# Antibody mutants against a Pseudomonas ABM domain-containing protein

The target, an ABM domain-containing protein from Pseudomonas: MRSSDPCTPFSQFVEFVVDPLHVQDLVTALIARVERFTCLCPGFISAQVHVSEAGDRVLMQLSWPSRQYSELAIERSQTAEPDLLHLARQHHASALLFSTFNAVAQVCAVPAVEGRGQ

The starting antibody Fv, with its heavy and light variable domains: VH: QVQLQESGPGLVKPSQTLSLTCSFSGFSLSTSGDWLGWIRQPSGKGLEWLAHILFRDRTLYNPSLKSRLTISKDTSKNQVSLKITSVTAADTAVYFCAHLDNSVFAFLYWGQGTLVTVSS VL: DIQMTQSTSSLSASVGDRVTITCRASQSVSILLNWYQQKPGKAVKLLIYYTNNLQSGVPSRFSGSGSGTDYTLTISSLQQEDFATYFCQQQFTNSPTFGQGTKLEIK

Predicted structure:
Amino acid sequence: MRSSDPCTPFSQFVEFVVDPLHVQDLVTALIARVERFTCLCPGFISAQVHVSEAGDRVLMQLSWPSRQYSELAIERSQTAEPDLLHLARQHHASALLFSTFNAVAQVCAVPAVEGRGQ
Amino acid sequence: QVQLQESGPGLVKPSQTLSLTCSFSGFSLSTSGDWLGWIRQPSGKGLEWLAHILFRDRTLYNPSLKSRLTISKDTSKNQVSLKITSVTAADTAVYFCAHLDNSVFAFLYWGQGTLVTVSS
Amino acid sequence: DIQMTQSTSSLSASVGDRVTITCRASQSVSILLNWYQQKPGKAVKLLIYYTNNLQSGVPSRFSGSGSGTDYTLTISSLQQEDFATYFCQQQFTNSPTFGQGTKLEIK
């Protein structure tokens, strides 16, 4: 058994409603921001960027050990990076939506045999 | 059990390049949770951060020294190198390598340090 | 660059004393403030991270407090082994900076 008693991750979701013609540039800009800034913040776990099947929404999920880590990242961004509203305007998004969640469970299909690799 | 050990030349002449090596174990630079940094301390003075190397070979440098610093990793040896070009007497210091834990966001484990003297 | 100032470079105290070491930042560091202990011939030791969180193995007589620009390290009852140099350090930016250090000496 892995020593993996992790804190319940805190999920931050940022959703952009955007014309499909601008989606690719927005995704590129979001990834660049994560690489330049977000992944260097305390406690950063992961970032995932999703495009809706209709091609008109971009959803970025950021994972932190707690809300406090996400708040530290926001405070750091005020001195270091343009905010996400600026990116939304640059890419002509018609809406920018924020929401937060506590992750309470994760279920994966994980092979139980021989501890992989073992 | 993170372990870190610095190795350096002891004495370097002015204008030459100072090369330092940190041998490490107990962590990997392939995950976002572990960074390696270099910090120096001139005799009787404070601590000065020089550089980090972290996951995906990302590097960060002290802006005041950036033009003279190069940090790199040798994966086959579990070693990180720091090079400082065009050294002067101001570069005489004890050089530490240290492990930064991303969740506590602090230099959690330090090597013992290696003294480097810049003198003709 | 964020400058970290420890206004007292040397402090004399006796075993059993309560000692407070101060640290001031040139701008807010939003609790991203660490404390380290340095003794001659020994590795530098992390004492406190995020202003007031004790690192594992650090005695409970050590505590930290502060916010914004003003931070303190307190030793509630000084022990013989606590005579050392203490550094504060900000990690609010990706260019961390240290205070000049406060040397704690036997009176």
């Amino acid at each position: 058994m892995r020593s993996s008693d992790p804190c319940t991750p805190f999920s931050q979701f940022v959703e952009f409603v955007v014309d499909p013609l601008h989606v690719q540039d927005l995704v590129t800009a979001l990834i660049a921001r994560v690489e330049r800034f977000t992944c260097l913040c305390p406690g950063f776990i992961s970032a995932q960027v999703h495009v809706s099947e209709a091609g008109d929404r971009v959803l970025m999920q950021l994972s932190w050990p707690s809300r406090q880590y996400s708040e530290l990242a926001i405070e750091r961004s005020q001195t270091a990076e343009p905010d996400l509203l600026h990116l939304a305007r640059q890419h002509h998004a018609s809406a920018l939506l924020f929401s937060t969640f506590n992750a309470v469970a994760q279920v994966c299909a994980v092979p139980a045999v021989e501890g992989r690799g073992q | 059990q993170v372990q870190l050990q610095e190795s350096g030349p002891g004495l370097v002449k002015p204008s030459q390049t100072l090369s330092l090596t940190c041998s490490f174990s107990g962590f990997s630079l392939s995950t976002s949770g572990d960074w390696l940094g270099w910090i120096r301390q001139p005799s009787g003075k404070g601590l000065e951060w020089l550089a980090h190397i972290l996951f995906r070979d990302r590097t960060l440098y002290n802006p005041s020294l950036k033009s003279r610093l190069t940090i790199s990793k040798d994966t086959s040896k579990n070693q990180v190198s720091l090079k400082i070009t065009s050294v002067t007497a101001a570069d005489t210091a004890v050089y530490f390598c240290a492990h930064l834990d991303n969740s506590v966001f602090a230099f959690l484990y330090w090597g013992q340090g290696t003294l480097v003297t810049v003198s003709s | 660059d964020i400058q970290m100032t420890q206004s007292t470079s040397s402090l004399s105290a006796s075993v059993g004393d309560r000692v407070t070491i101060t640290c001031r930042a040139s701008q807010s560091v939003s609790i991203l403030l660490n404390w380290y202990q340095q003794k001659p011939g020994k590795a530098v030791k992390l004492l406190i991270y995020y202003t007031n969180n004790l690192q594992s193995g650090v005695p409970s007589r050590f505590s930290g407090s502060g916010s914004g620009t003003d931070y303190t390290l307190t030793i509630s009852s000084l022990q013989q082994e606590d005579f050392a140099t203490y550094f504060c350090q900000q990690q609010f930016t990706n260019s961390p900076t240290f205070g000049q250090g406060t040397k704690l000496e036997i009176k």

Numbering runs sequentially along each chain. Antibody residues are marked heavy or light, and unmarked residues belong to the target. All structures and binding outcomes here come from computation, and none is an experimental measurement.

The site spans two helical stretches and a loop. In the starting design, the heavy chain meets E35, C39 and L40 on one helix, along with the loop from C41 to G43. The light chain mainly covers the other helix, at Y69, L72, E75 and R76.

## The G43 loop and the E35 helix

Q: What is G to R at heavy position 33 likely to do to binding?

A: It is predicted to enhance it. Heavy G33 has no steady contact, whereas arginine hydrogen-bonds to the backbone of G43 and F44 and rests against I45. Its long side chain probably helps by carrying hydrogen-bond donors across the gap. Heavy N102 also settles against G43, and the light Q91 backbone bonds to R76. This mutant becomes the baseline.

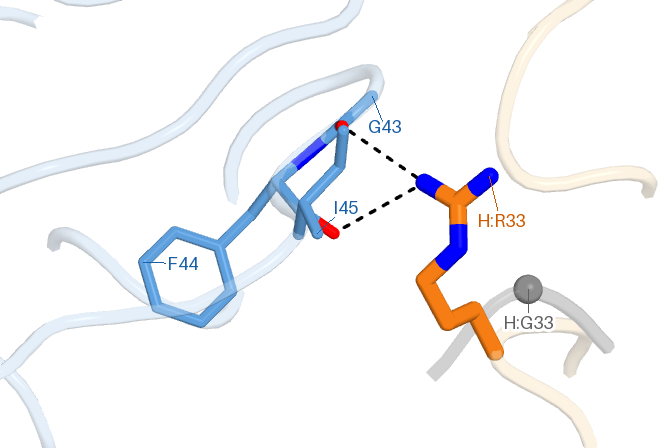
G to R at heavy position 33 beside G43, F44 and I45, with the old residue gray, the new one orange and the target's residues blue. These views use one predicted model apiece and draw its polar contacts as dashes; some don't hold up in repeat predictions, and the text doesn't count them.

Q: R to T at heavy position 33, S to N at light position 30 and I to L at light position 31: keep or toss?

A: Toss; predicted binding worsens greatly. The original residues hold G43 to I45, E75 and L72, respectively. The mutant cannot be placed reliably on the target, so its contacts are unknown and no single mutation takes the blame.

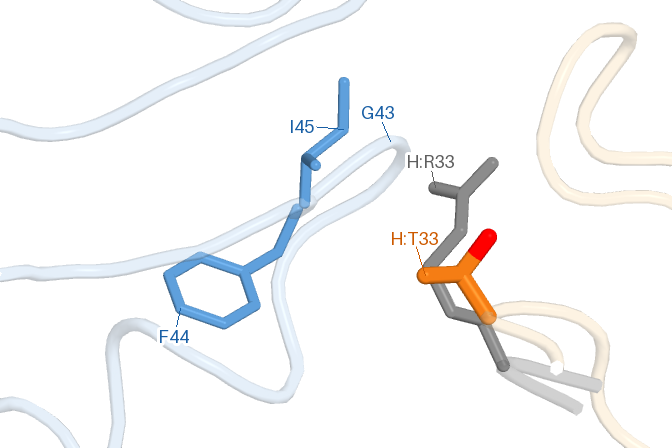
R to T at heavy position 33, with G43, F44 and I45.

Q: I'm curious: does R to N at heavy position 56 hold the target more firmly than the baseline does?

A: No, less firmly, by prediction. Heavy R56 forms a salt bridge with E35, while the shorter, neutral asparagine makes no lasting contact. Heavy R58 loses its own bridge too, suggesting that this acidic spot needs positive charge within reach. Heavy R56 stays.

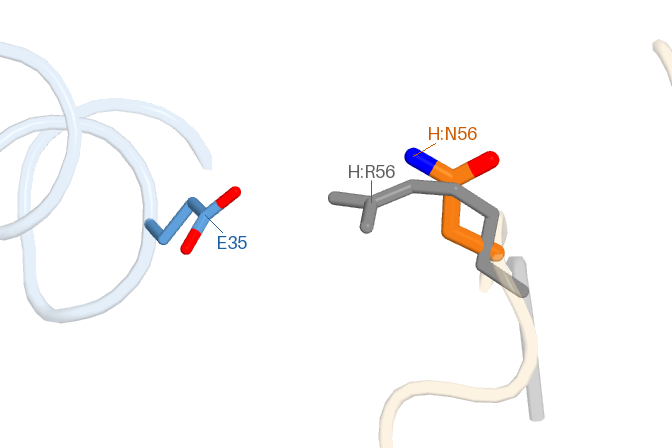
R to N at heavy position 56, with E35.

## Around R76 and P42

Q: Can you determine whether binding rises after F to W at light position 92?

A: Yes, predicted binding rises. Both rings lie against E75 and R76, and both residues bond to R76 through their backbone. The broader tryptophan may cover these long side chains better, but the contacts alone do not explain the gain; heavy F105 even loses touch with R76. Light W92 joins the baseline.

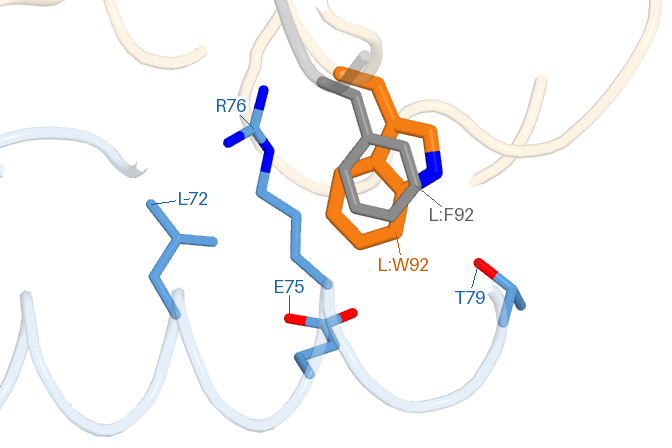
F to W at light position 92, with L72, E75, R76 and T79.

Q: Is the mutant with F to T at heavy position 105 predicted to bind more strongly?

A: No, it is expected to bind far more weakly. Phenylalanine covers C41 and P42, while threonine reaches only P42. The antibody shifts and gains contacts elsewhere, but heavy R33 loses G43 and I45, and heavy R58 loses its E35 salt bridge. The ring probably seats the antibody on the loop, and it is retained.

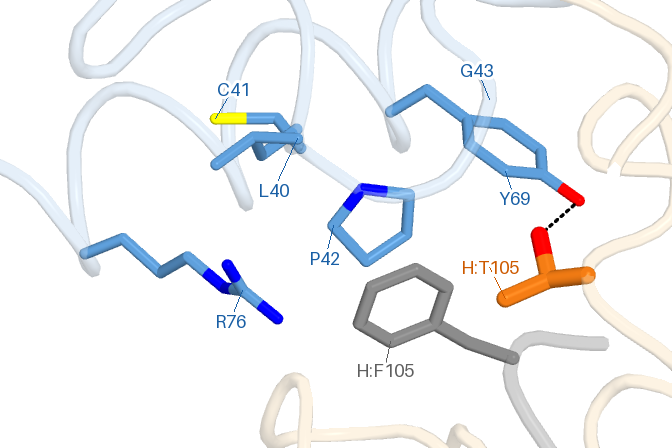
F to T at heavy position 105, with C41, P42, Y69 and R76.

Q: What is S to K at light position 30 likely to do to binding?

A: It is predicted to diminish it sharply. Serine hydrogen-bonds to E75; lysine lies against it and forms a salt bridge. However, the antibody shifts, again breaking the heavy R33 contacts with G43 and I45 and the heavy R58 bridge. Accommodating a long side chain may cost more than the charge pair returns. Light S30 stays.

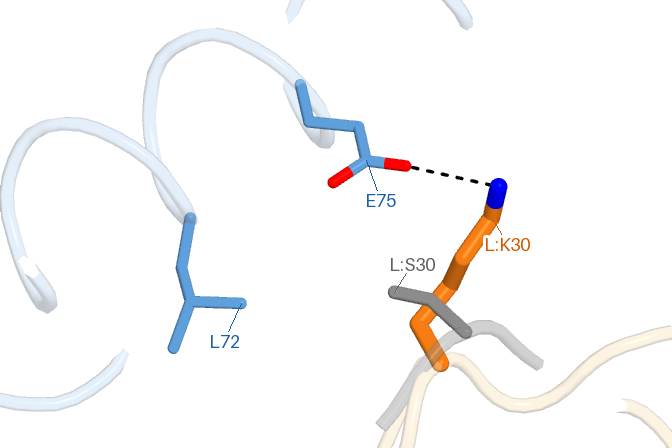
S to K at light position 30, with L72 and E75.

Q: N to W at light position 94: keep or toss, binding-wise?

A: Toss; modelled binding is much worse. Asparagine sits against L40 and hydrogen-bonds to R76. With tryptophan, no dependable complex emerges. Its fused rings may be too bulky for the space between those residues.

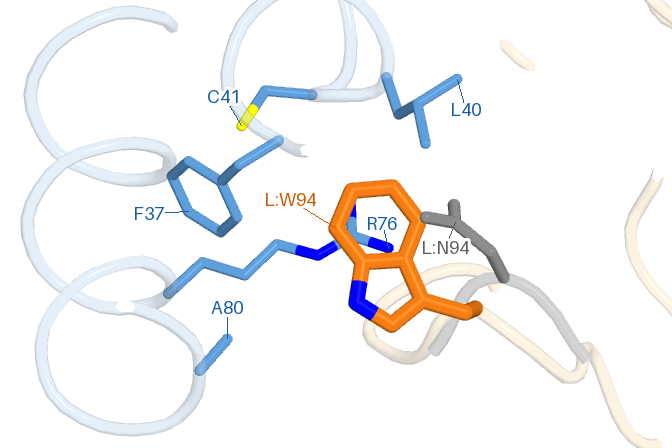
N to W at light position 94, with F37, L40, C41 and R76.

Q: I'd appreciate your insight: do R to H at heavy position 58, L to W at light position 32 and N to E at light position 94 leave the target more firmly bound?

A: No, far less firmly in the prediction, so the baseline stands. Heavy R58 normally pairs with E35, light L32 touches P42 and L72, and light N94 spans L40 and R76. The mutant's placement is uncertain. Lost positive charge, crowding or a buried acid could each contribute.

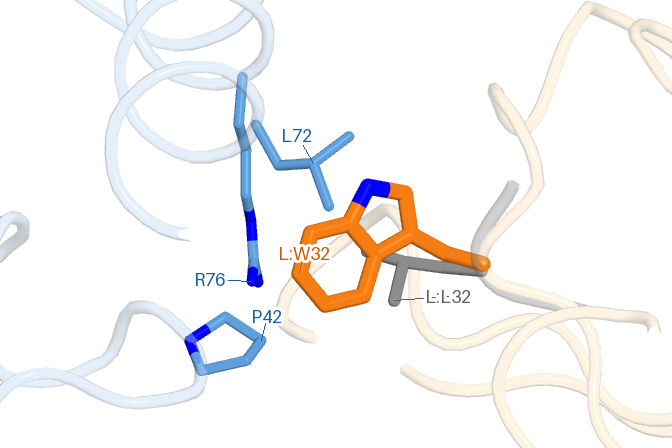
L to W at light position 32, with P42, L72 and R76.

## The loop backbone and its flanking surfaces

Q: Can you determine whether binding rises after N to K at heavy position 102?

A: No, computed binding falls steeply. Asparagine fits against G43 and bonds to its backbone through both main chain and side chain. The lysine mutant has no trustworthy bound structure. A short amide plausibly suits this close approach better than a long, charged chain, and heavy N102 stays.

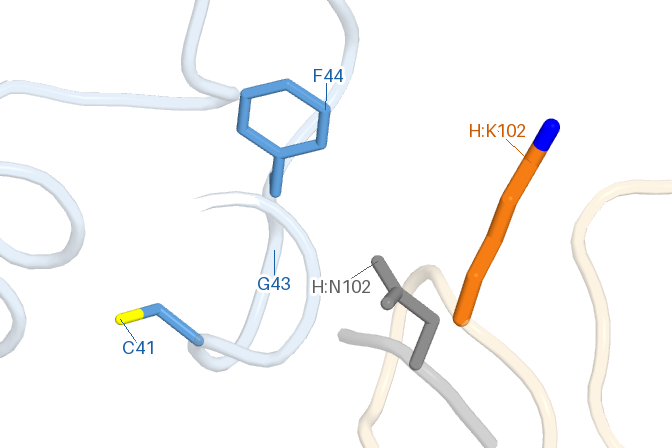
N to K at heavy position 102, with C41, G43 and F44.

Q: Is the mutant with R to K at heavy position 58, S to L at heavy position 103 and N to M at light position 94 predicted to bind more strongly?

A: Yes, stronger binding is predicted. Heavy K58 preserves the bonds to E35 and also touches C39. Heavy L103 keeps its backbone bond to Y69 and reaches P65. Light M94 gives up the R76 hydrogen bond, keeps L40 and nestles against F37 and R76.

Elsewhere, heavy S32 and heavy N102 gain bonds to the backbone of F44 and C41, respectively, and heavy L60 meets L40, while heavy R33 releases G43 and I45. Added nonpolar contact may explain the improvement, though no one mutation can be credited. All three enter the baseline.

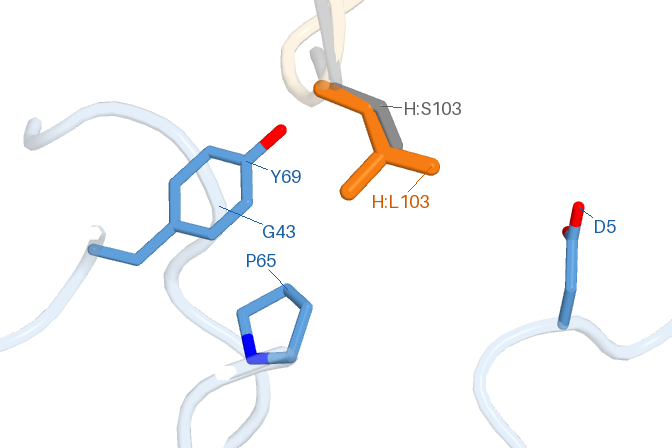
S to L at heavy position 103, with D5, G43, P65 and Y69.

Q: What is L to M at heavy position 103 likely to do to binding?

A: Likely nothing, the prediction says. Both residues touch P65, and the bond to Y69 comes from their backbone. Either medium-sized hydrophobic side chain seems adequate. The baseline keeps leucine.

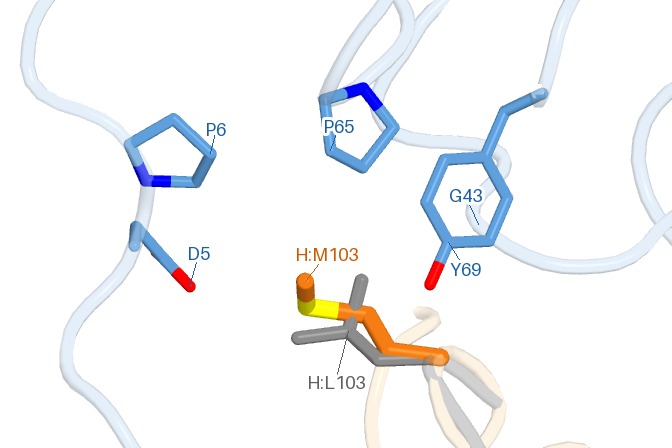
L to M at heavy position 103, with P6, G43, P65 and Y69.

## The light chain's third binding loop

Q: W to Y at light position 92: keep or toss?

A: Toss; predicted binding worsens. Tyrosine retains tryptophan's contacts with E75 and R76, adds a bond to the E75 backbone and touches T79. Light L32 trades P42 for R76, and light Y50 meets L72. These contacts do not readily explain the decline, but tryptophan outperforms both single rings tried here, suggesting that ring area matters.

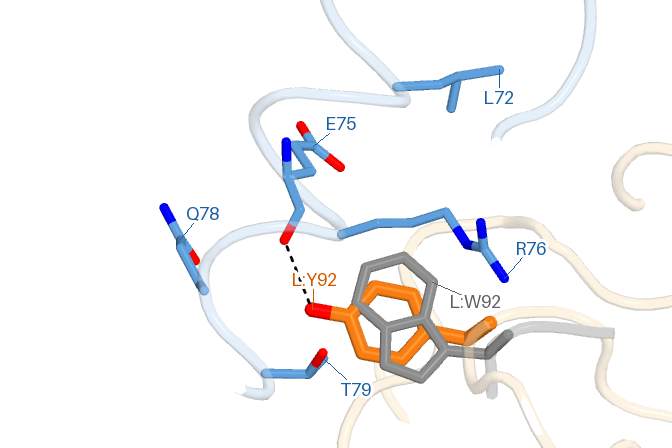
W to Y at light position 92, with E75, R76 and T79.

Q: I wonder, does M to F at light position 94 hold the target more firmly than the baseline does?

A: No, about as firmly, as modelled. Both side chains lie against F37, L40 and R76. This largely hydrophobic recess seems to accept a single ring, although tryptophan fares badly in an earlier baseline. Methionine stays.

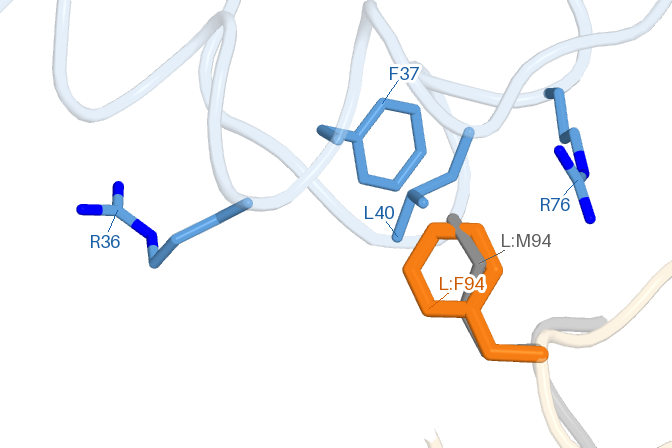
M to F at light position 94, with R36, F37, L40 and R76.

## Both chains' first binding loops and the periphery

Q: Can you determine whether binding rises after S to D at heavy position 32, W to R at heavy position 35 and S to T at light position 30?

A: No, it is predicted to fall a long way. Heavy D32 loses serine's bond to the F44 backbone, heavy R35 exchanges nonpolar contact with L40 for a bond to the C39 backbone, and light T30 only grazes E75 where serine bonds to it. The heavy F55 contact with C39, heavy R56 bridge to E35 and heavy N102 bond to C41 also disappear. The damage cannot be assigned to one mutation, and none is kept.

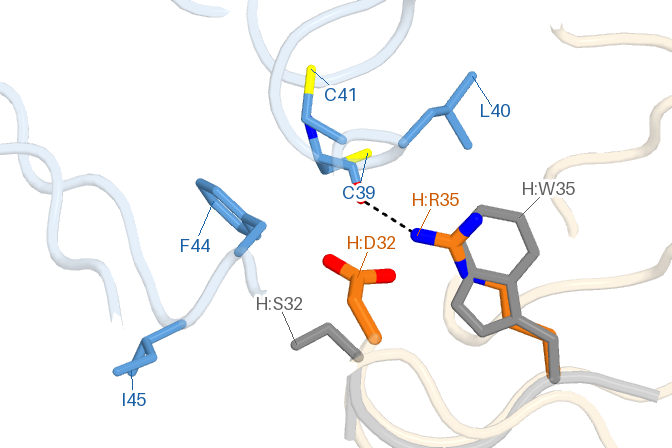
W to R at heavy position 35 and S to D at heavy position 32, with C39, L40 and F44.

Q: Is the mutant with S to T at heavy position 32, I to L at light position 31 and Y to H at light position 50 predicted to bind more strongly?

A: No, much weaker binding is expected. Heavy T32 keeps the F44 bond and leans on that residue, but light L31 loses L72. Light Y50 skims P42, Y69 and L72, whereas histidine merely brushes Q68. Light L32 also loses P42, and light M94 loses R76. A looser light-chain fit is a plausible cause, though the mutations are not separated. The baseline is unchanged.

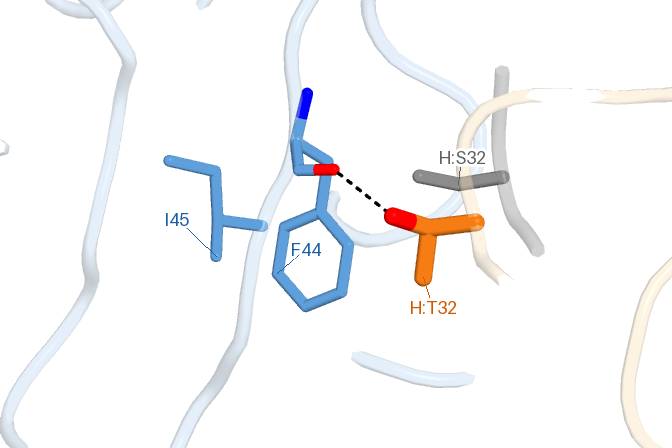
S to T at heavy position 32, with F44 and I45.

Q: What is F to L at heavy position 107 likely to do to binding?

A: Likely nothing; predicted binding is comparable. Neither residue makes sustained contact with the target, which may explain the tolerance. Light W92 gains a hydrogen bond to T79 without evident benefit. Heavy F107 stays.

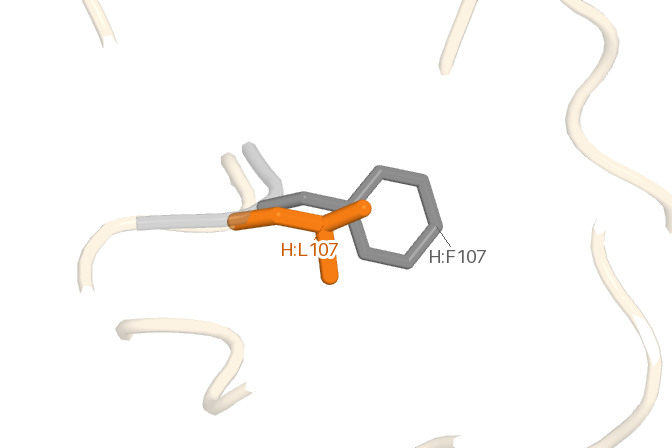
F to L at heavy position 107, with no target residue near enough to draw.

## The whole interface

The best design carries heavy R33, heavy K58, heavy L103, light W92 and light M94. It is predicted to bind far better than the start, with a confidently modelled interface. In this complex, heavy R33 forms a salt bridge with D5 and lies against the like-charged R2, which pairs with heavy D34.

Its sequence: VH: QVQLQESGPGLVKPSQTLSLTCSFSGFSLSTSRDWLGWIRQPSGKGLEWLAHILFRDKTLYNPSLKSRLTISKDTSKNQVSLKITSVTAADTAVYFCAHLDNLVFAFLYWGQGTLVTVSS VL: DIQMTQSTSSLSASVGDRVTITCRASQSVSILLNWYQQKPGKAVKLLIYYTNNLQSGVPSRFSGSGSGTDYTLTISSLQQEDFATYFCQQQWTMSPTFGQGTKLEIK

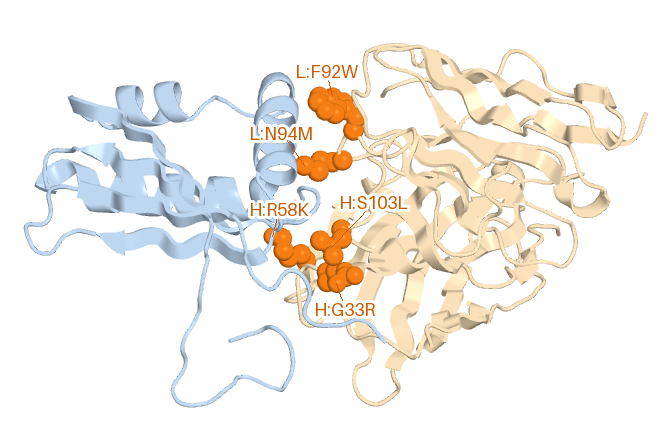
The whole complex, with the target pale blue, the antibody pale orange and side chains that differ from the start as orange spheres.

On the E35 helix, the predictions favor long, positive side chains at heavy positions 56 and 58, beside the nonpolar cover that heavy W35, heavy F55 and heavy L60 give C39 and L40. Around the loop, they favor arginine over glycine at heavy 33, a short amide at heavy 102, leucine or methionine at heavy 103, and phenylalanine at heavy 105.

On the light chain, they favor a small hydrogen-bonding serine at position 30, tryptophan at 92 over E75 and R76, and methionine or phenylalanine at 94, with aliphatic light I31 and light L32 retained against L72.

They argue against lysine at light 30 or heavy 102, tryptophan at light 94, and giving up the heavy R56 charge or the heavy F105 ring. An added salt bridge or hydrogen bond is no assurance of better predicted binding when the surrounding fit changes.